Minibinder design against the ribonuclease P protein component from Phycisphaerae

Target sequence: MLFSRKARLTSKDDFARMFSEGTRKKSGPLLVYRRENELDRARLGLSVPKRVGNAVVRNLIKRRCREAFRALQHDLPGLDIMVTVRFHSPLPMESYKKLIVDGISK

Starting binder, 79 residues: QSARLRQALAMMRNTLAFVTGDEKAAAEKIEKLAKGEVPFNVVRAAIMGGDPDADDDDDDDDDPMSPFLRYALEEYLNQ

Structure prediction before any mutation:
Amino acid sequence: MLFSRKARLTSKDDFARMFSEGTRKKSGPLLVYRRENELDRARLGLSVPKRVGNAVVRNLIKRRCREAFRALQHDLPGLDIMVTVRFHSPLPMESYKKLIVDGISK
Amino acid sequence: QSARLRQALAMMRNTLAFVTGDEKAAAEKIEKLAKGEVPFNVVRAAIMGGDPDADDDDDDDDDPMSPFLRYALEEYLNQ
């Protein structure tokens, strides 16, 4: 299922603001960066390092994280969210949903 | 400025420590980057996995980590 272009972090300026203004929090195997944005919607950037697994495993994690984000998206304020992961076995979508919620909490 | 440089280096260190699980080694590698003793590609490969000499255009186009890390490096270079 395609991840909406409007829901993606896509510009260098967005990354620059995440870098300078964002906060980070560990949430299980996720490291979650967040920043309030000036939009009326949340956006997700997702990074799965090659050490986590082969392309099949990494794409599975990416898909489940994107599905989790889409399930949250309408309930979130205007946040830019960037997620990276350390090595872990792929989790159910509902687990990533809870981990993302925890990672963006203060 | 100096505060932005420290923030950039801290962000890269924390990311590297998390993904590798070795906080001391991450701190040492970022210190070497700050001194110009190791190139950016080595730090990027340490965070993202893969060959530091590989063309990073082969990475997932949707993966924001490479541009995020390049921004941090640009702040370092514009100190």

The site on this ribonuclease P protein is a largely nonpolar surface, formed by Phe15 and Phe19 on a helix and by Leu31, Tyr33, Leu46 and Met82 on strands, together with basic residues such as Arg8, Arg51, Lys62 and Arg66. The binder covers the nonpolar part with helices 1 and 4, and meets the basic residues with the backbone of helix 3 and an aspartate-rich loop. All structures and effects on binding described here are computed predictions, not measurements.

The first mutant carries F18N in binder helix 1, and its predicted binding is much weaker than that of the start. Binder Phe18 lies against target Lys26, Pro29, Leu30, Leu31, Val85 and Arg86, whereas the asparagine version cannot be placed reliably on the target. A small polar amide is probably no substitute for a ring that covers so much nonpolar surface. The start remains the working design, the one on which each new mutant is built.

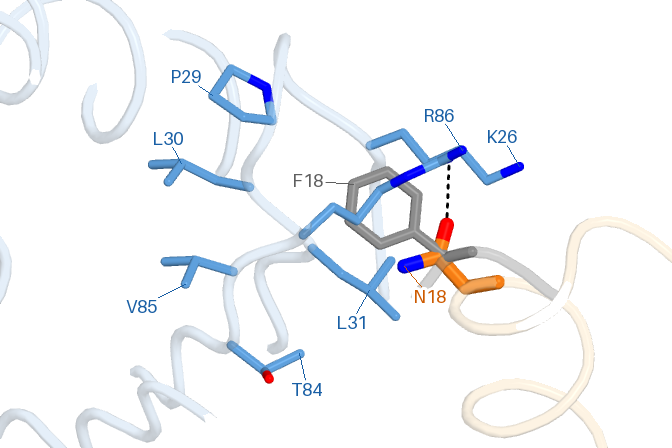
F18N, with the old side chain in gray, the new one in orange and target residues including Lys26, Leu31 and Val85 in blue. Here and below, any dashes link polar atoms that lie close in one sampled model; the text counts only contacts that most of the models share.

With P64A, at the beginning of helix 4, the binder is predicted to bind much better. The proline rests on target Phe15, Gly45, Leu46, Ser47 and Met82. Alanine stays against Gly45, Leu46 and Met82 and adds a hydrogen bond between its own backbone and that of Leu46. Proline has no backbone NH to donate, so freeing this group is a likely source of the gain. Elsewhere, binder Glu74 gains a salt bridge to target Lys12 and some packing rearranges. P64A is carried forward.

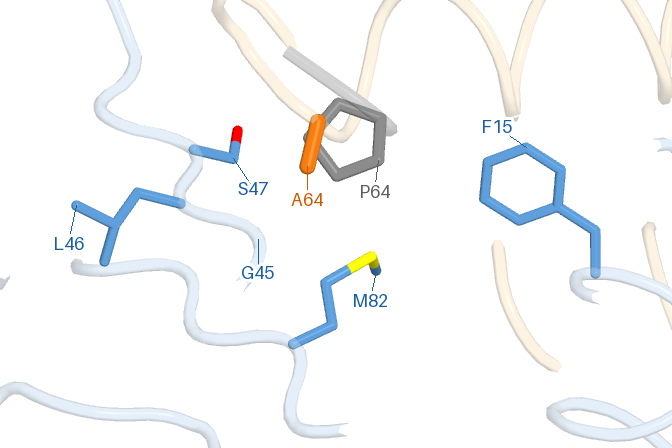
P64A beside target Phe15, Gly45, Leu46, Ser47 and Met82.

Combining F18I, V19W and T20D in helix 1 with D63S in the loop gives a far poorer predicted binder. In the working design, binder Val19 touches target Pro49, binder Thr20 grazes target Arg51, and binder Asp63 hydrogen-bonds to target Ser47 and the Val48 backbone. The mutant has no dependable bound arrangement. Losing the ring at binder position 18 would fit the F18N result, but any of these edits could contribute, and none is kept.

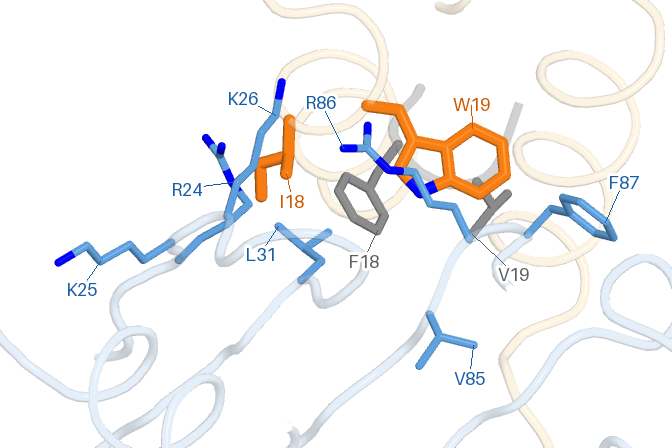
F18I and V19W, with the mutant laid onto the working design's pose, near target Arg24, Lys26, Leu31, Val85 and Arg86.

A mutant with A8K and F18I in helix 1 and A46R and M48V in helix 3 is predicted to bind much worse. Before the edits, binder Ala8 sits against target Phe19, and the backbones of binder Ala46 and Met48 bond to target Arg51 and Lys50, respectively. Afterwards, the placement is too uncertain to read contacts from. Adding positive charge against a basic target may hurt, as may removing binder Phe18, but the effects cannot be separated.

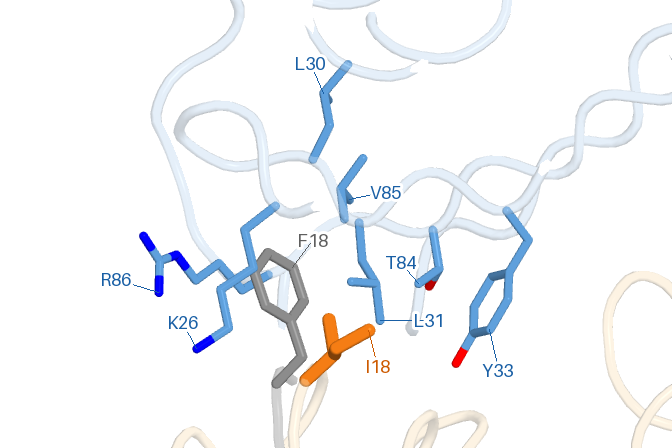
F18I, with the mutant laid onto the working design's pose, among target Lys26, Leu31, Tyr33, Val85 and Arg86.

N14D, in helix 1, leaves predicted binding essentially unchanged. Binder Asn14 leans on target Arg24, and aspartate keeps that contact while adding a salt bridge. The attraction may only just repay the cost of drawing charged groups out of water. The working design retains asparagine.

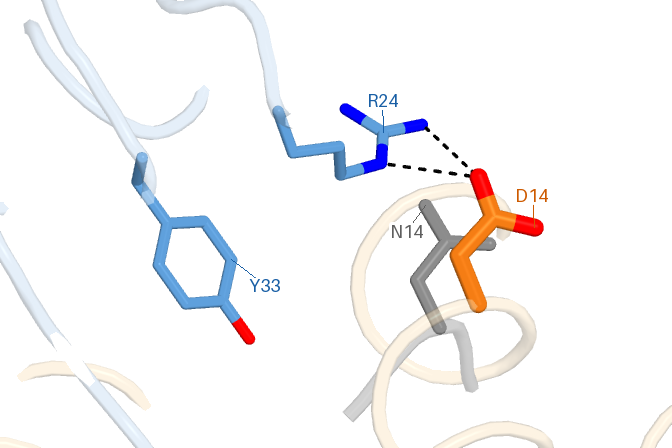
N14D next to target Arg24 and Tyr33.

When N14W in helix 1, I47L in helix 3, and R70Q and E74P in helix 4 are made together, predicted binding is much weaker. The tryptophan still lies on target Arg24, the leucine preserves the backbone bond to target Arg51, and binder position 70 has no lasting contact either way. The proline, however, gives up the salt bridge to target Lys12 and could distort its helix. That makes E74P a plausible cause, though it is not tested alone.

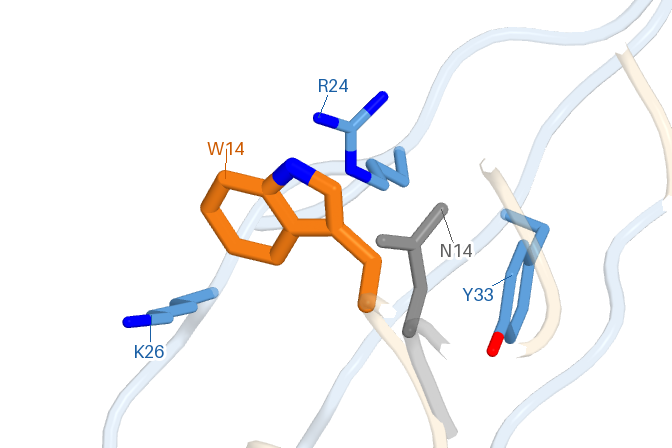
N14W with target Arg24, Lys26 and Tyr33.

The next mutant combines V19I in helix 1, D60Y and D62Q in the loop, and M65V in helix 4, and is a much poorer predicted binder. In the working design, binder Asp60 pairs with target Lys62, binder Asp62 pairs with target Lys62 and Arg66, and binder Met65 contacts target Ser47 and Met82. No credible complex emerges for the mutant. Removing acids that face a basic patch is one likely cost, and valine's poor fit to helices may be another.

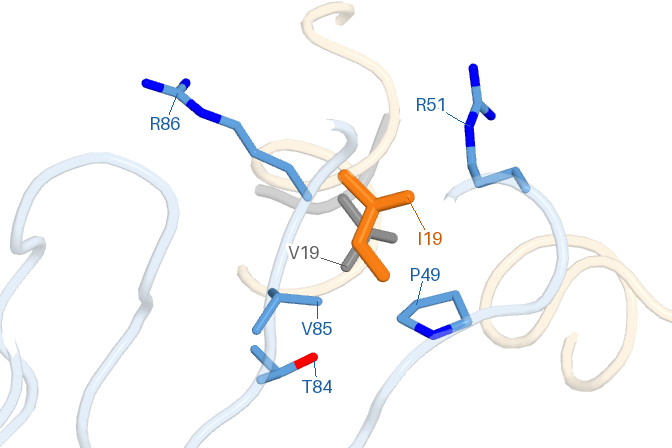
V19I near target Pro49, Arg51, Thr84, Val85 and Arg86.

M11H, in helix 1, makes predicted binding much weaker. Binder Met11 nestles among target Phe19, Tyr33 and Met82. Histidine stays on Phe19 and hydrogen-bonds to its backbone and to target Arg24, but leaves Tyr33 and Met82. In this arrangement, the new polar bonds apparently do not make up for the lost packing.

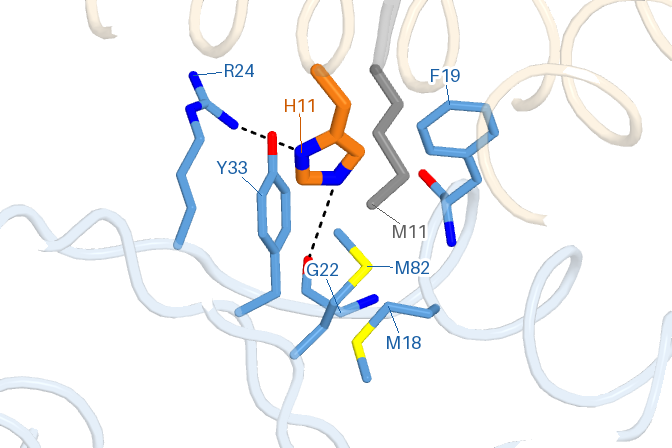
M11H among target Phe19, Arg24, Tyr33 and Met82.

A8F, also in helix 1, yields a better predicted binder. Where alanine reaches only target Phe19, the phenyl ring extends along Lys12, Phe15 and Ala16 of the target helix. Binder Arg4 also settles against target Lys12 and Ala16 and forms a salt bridge with target Asp13. The wider coverage seems to outweigh losses that include the hydrogen bond from binder Thr15 to target Tyr33 and the pairing of binder Asp60 with target Lys62. The working design now holds A8F and P64A.

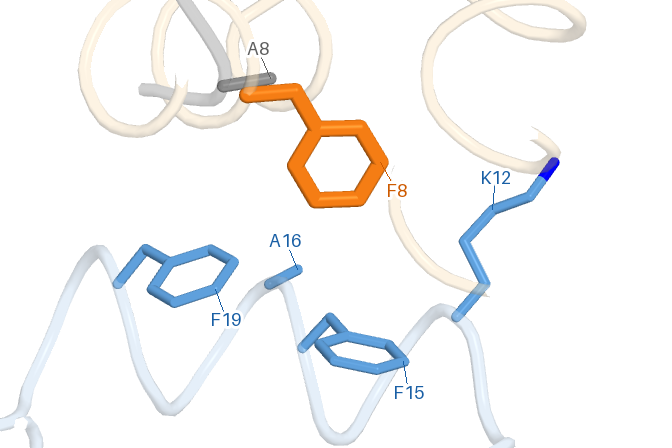
A8F beside target Lys12, Phe15, Ala16 and Phe19.

Made on this new background, the M11H mutant is predicted to bind far worse than the working design. Methionine here touches target Phe19 and Tyr33. Histidine once more gives up Tyr33 and bonds to target Arg24 and the Phe19 backbone, which suggests the same unfavorable exchange. The edit is set aside.

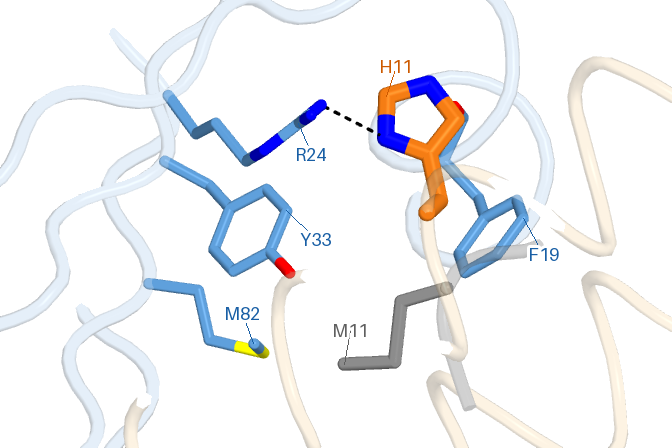
M11H with target Phe19, Arg24, Tyr33 and Met82.

The Q7L mutant, altered in helix 1, is predicted to bind about as well as the working design. Glutamine only skims target Ala16, Phe19 and Ser20, and leucine rests more fully on Ser20. This position appears to be peripheral, with little for a nonpolar side chain to bury. Glutamine stays.

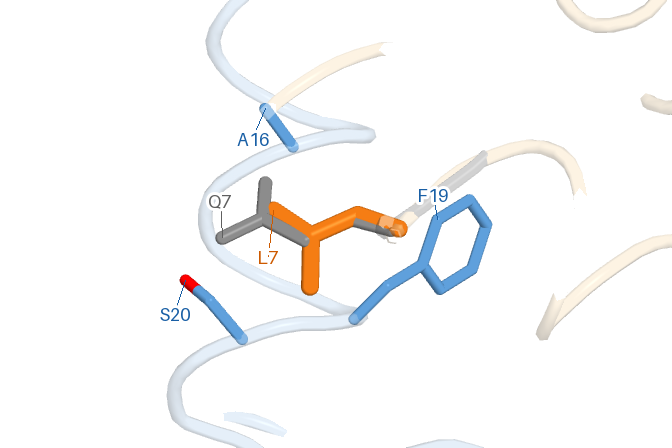
Q7L near target Ala16, Phe19 and Ser20.

Together, N14D in helix 1, I47T in helix 3, D59S in the loop and F68M in helix 4 give much weaker predicted binding. The new aspartate pairs with target Arg24, the methionine keeps the old ring's contact with target Phe15, and binder position 59 remains free of the target. The threonine loses the backbone bond to target Arg51. The whole binder also shifts, and its Arg4 parts from target Lys12, Asp13 and Ala16. Since N14D alone is neutral on the earlier background, the other edits or their combination are the likelier cause.

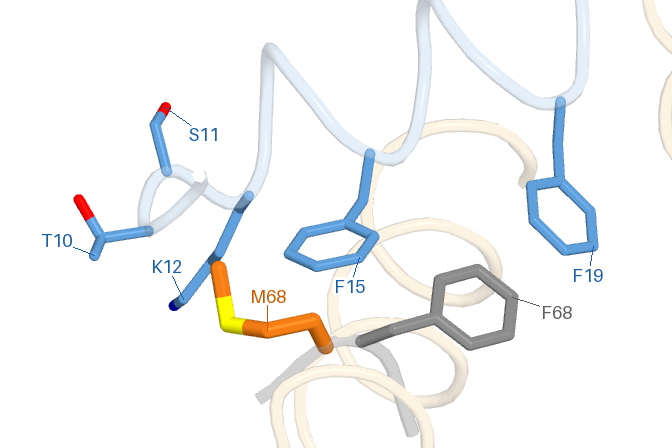
F68M with target Thr10, Ser11, Lys12, Phe15 and Phe19.

With F8L in helix 1, predicted binding is weaker. Leucine loses the ring's contacts with target Lys12, Phe15 and Ala16 and only brushes Phe19, while binder Tyr71 lets go of target Thr10 and Ser11. Taken with the alanine result, this suggests that the position needs the reach and flat face of a ring as well as nonpolar character.

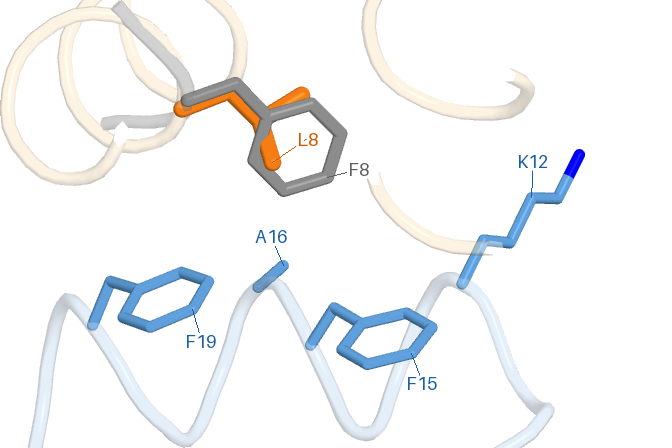
F8L beside target Lys12, Phe15, Ala16 and Phe19.

M48F, in helix 3, produces a far poorer predicted binder. Both residues make the same backbone hydrogen bond with target Lys50, so the local contacts do not explain the drop. Farther away, binder Arg4 and Phe8 lose touch with target Lys12, and the salt bridge to target Asp13 breaks. The rigid ring may change how the binder sits.

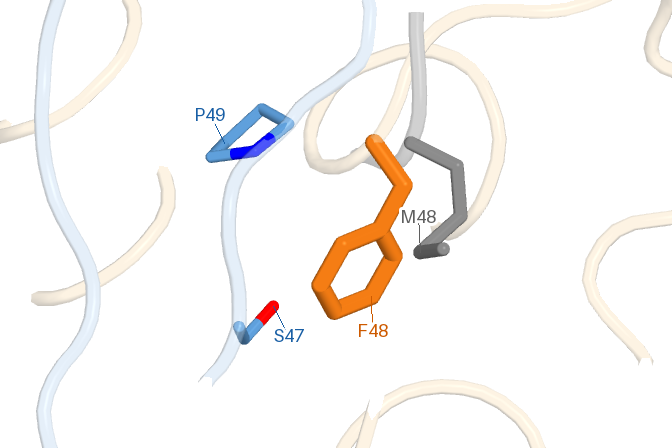
M48F next to target Ser47 and Pro49.

The loop mutant D61I is predicted to bind much worse. Binder Asp61 has only a glancing contact with target Arg5, and isoleucine has no consistent partner, a small local change for so large an effect. Binder Arg4 also comes away from target Lys12, Asp13 and Ala16. The aspartate may matter through the loop's shape or overall negative charge, but the contacts do not settle this.

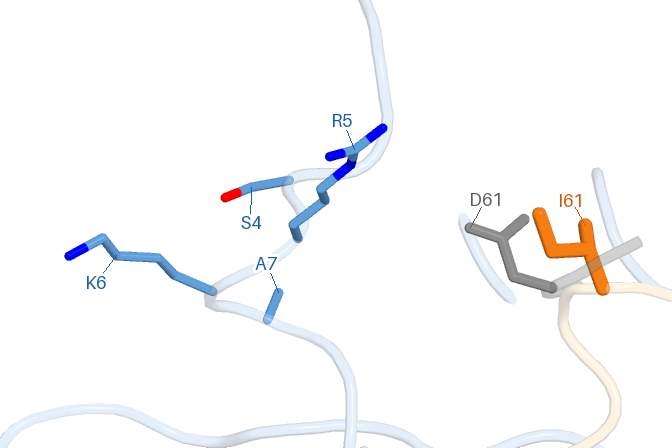
D61I near target Ser4, Arg5, Lys6 and Ala7.

For D61I and D63S in the loop with F68Y and E74Y in helix 4, predicted binding is far weaker. The edits replace side chains that hydrogen-bond to target Ser47, lie on target Phe15 and pair with target Lys12, and the mutant finds no well-defined position on the target. D61I is very costly by itself, so the result says little about the other edits individually.

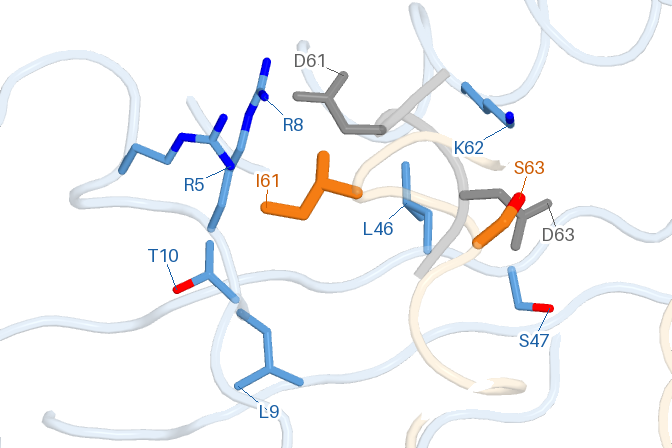
D61I and D63S with target Arg5, Arg8, Leu46, Ser47 and Lys62.

A mutant joining M11H in helix 1, D57E and D59E in the loop, and P67R in helix 4 is predicted to bind better. This time histidine keeps methionine's contacts with target Phe19 and Tyr33, adds target Met82, and hydrogen-bonds to Tyr33. Arginine retains proline's contact with target Phe15 and extends to target Thr10. Neither glutamate holds on to the target, and the aspartates they replace hardly do, but the loop's charge is preserved. Binder Met48 gains packing against target Pro49 and a backbone bond with target Arg51, while binder Met65 leaves target Ser47.

Since M11H alone is harmful, its companions probably let the histidine sit differently, though no single edit can be credited. All four join the working design.

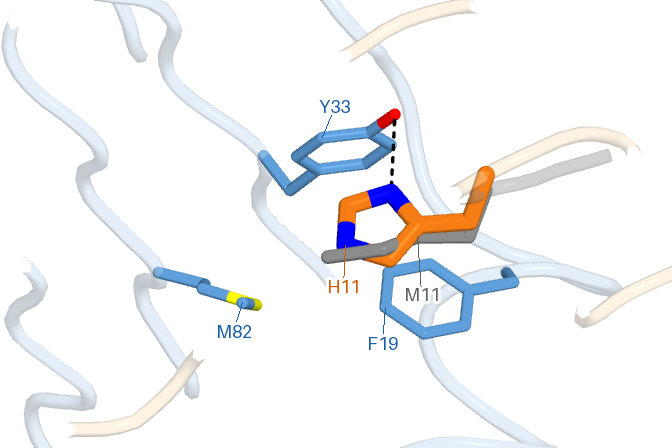
M11H among target Phe19, Tyr33 and Met82.

The best design overall carries A8F, M11H, D57E, D59E, P64A and P67R. It is predicted to bind much better than the start, and its interface is modelled with confidence.

Final sequence: QSARLRQFLAHMRNTLAFVTGDEKAAAEKIEKLAKGEVPFNVVRAAIMGGDPDADDEDEDDDDAMSRFLRYALEEYLNQ

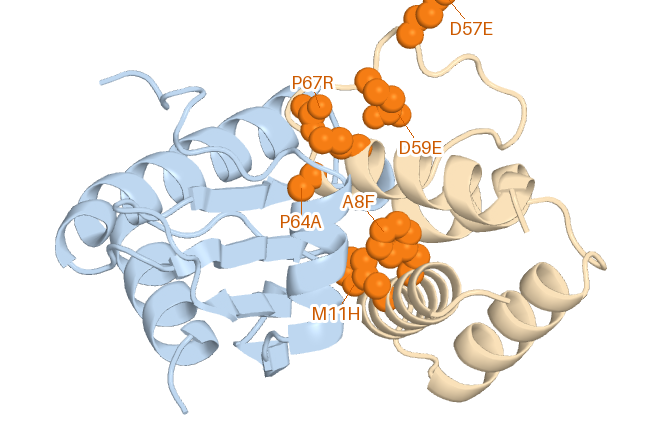
The whole final complex, with the target in pale blue, the binder in pale orange and the side chains that differ from the start as orange spheres.

Against this target, the predictions favor aromatic anchors in helix 1: phenylalanine at binder position 8 for the target helix from Lys12 to Phe19, and at position 18 for the patch around target Leu31 and Val85. Between them, position 11 needs a side chain that stays packed against target Phe19 and Tyr33. Methionine does this, while histidine does so only alongside D57E, D59E and P67R. Binder positions 7 and 14 accept leucine and aspartate, respectively, without predicted benefit.

In helix 4, the predictions favor alanine at position 64, with its backbone NH free to meet target Leu46. In the best model, binder Arg67, Phe68 and Tyr71 gather around target Phe15, and binder Glu74 and Glu75 pair with target Lys12. The binder loop is best kept acidic from Asp60 to Asp63, facing target Arg8, Ser47 and Lys62, and helix 3 is best left with Met48 and its backbone bonds to target Lys50 and Arg51. The predictions argue against shrinking either aromatic anchor, proline at position 64, phenylalanine at 48, isoleucine at 61, and trading nonpolar packing for extra hydrogen bonds.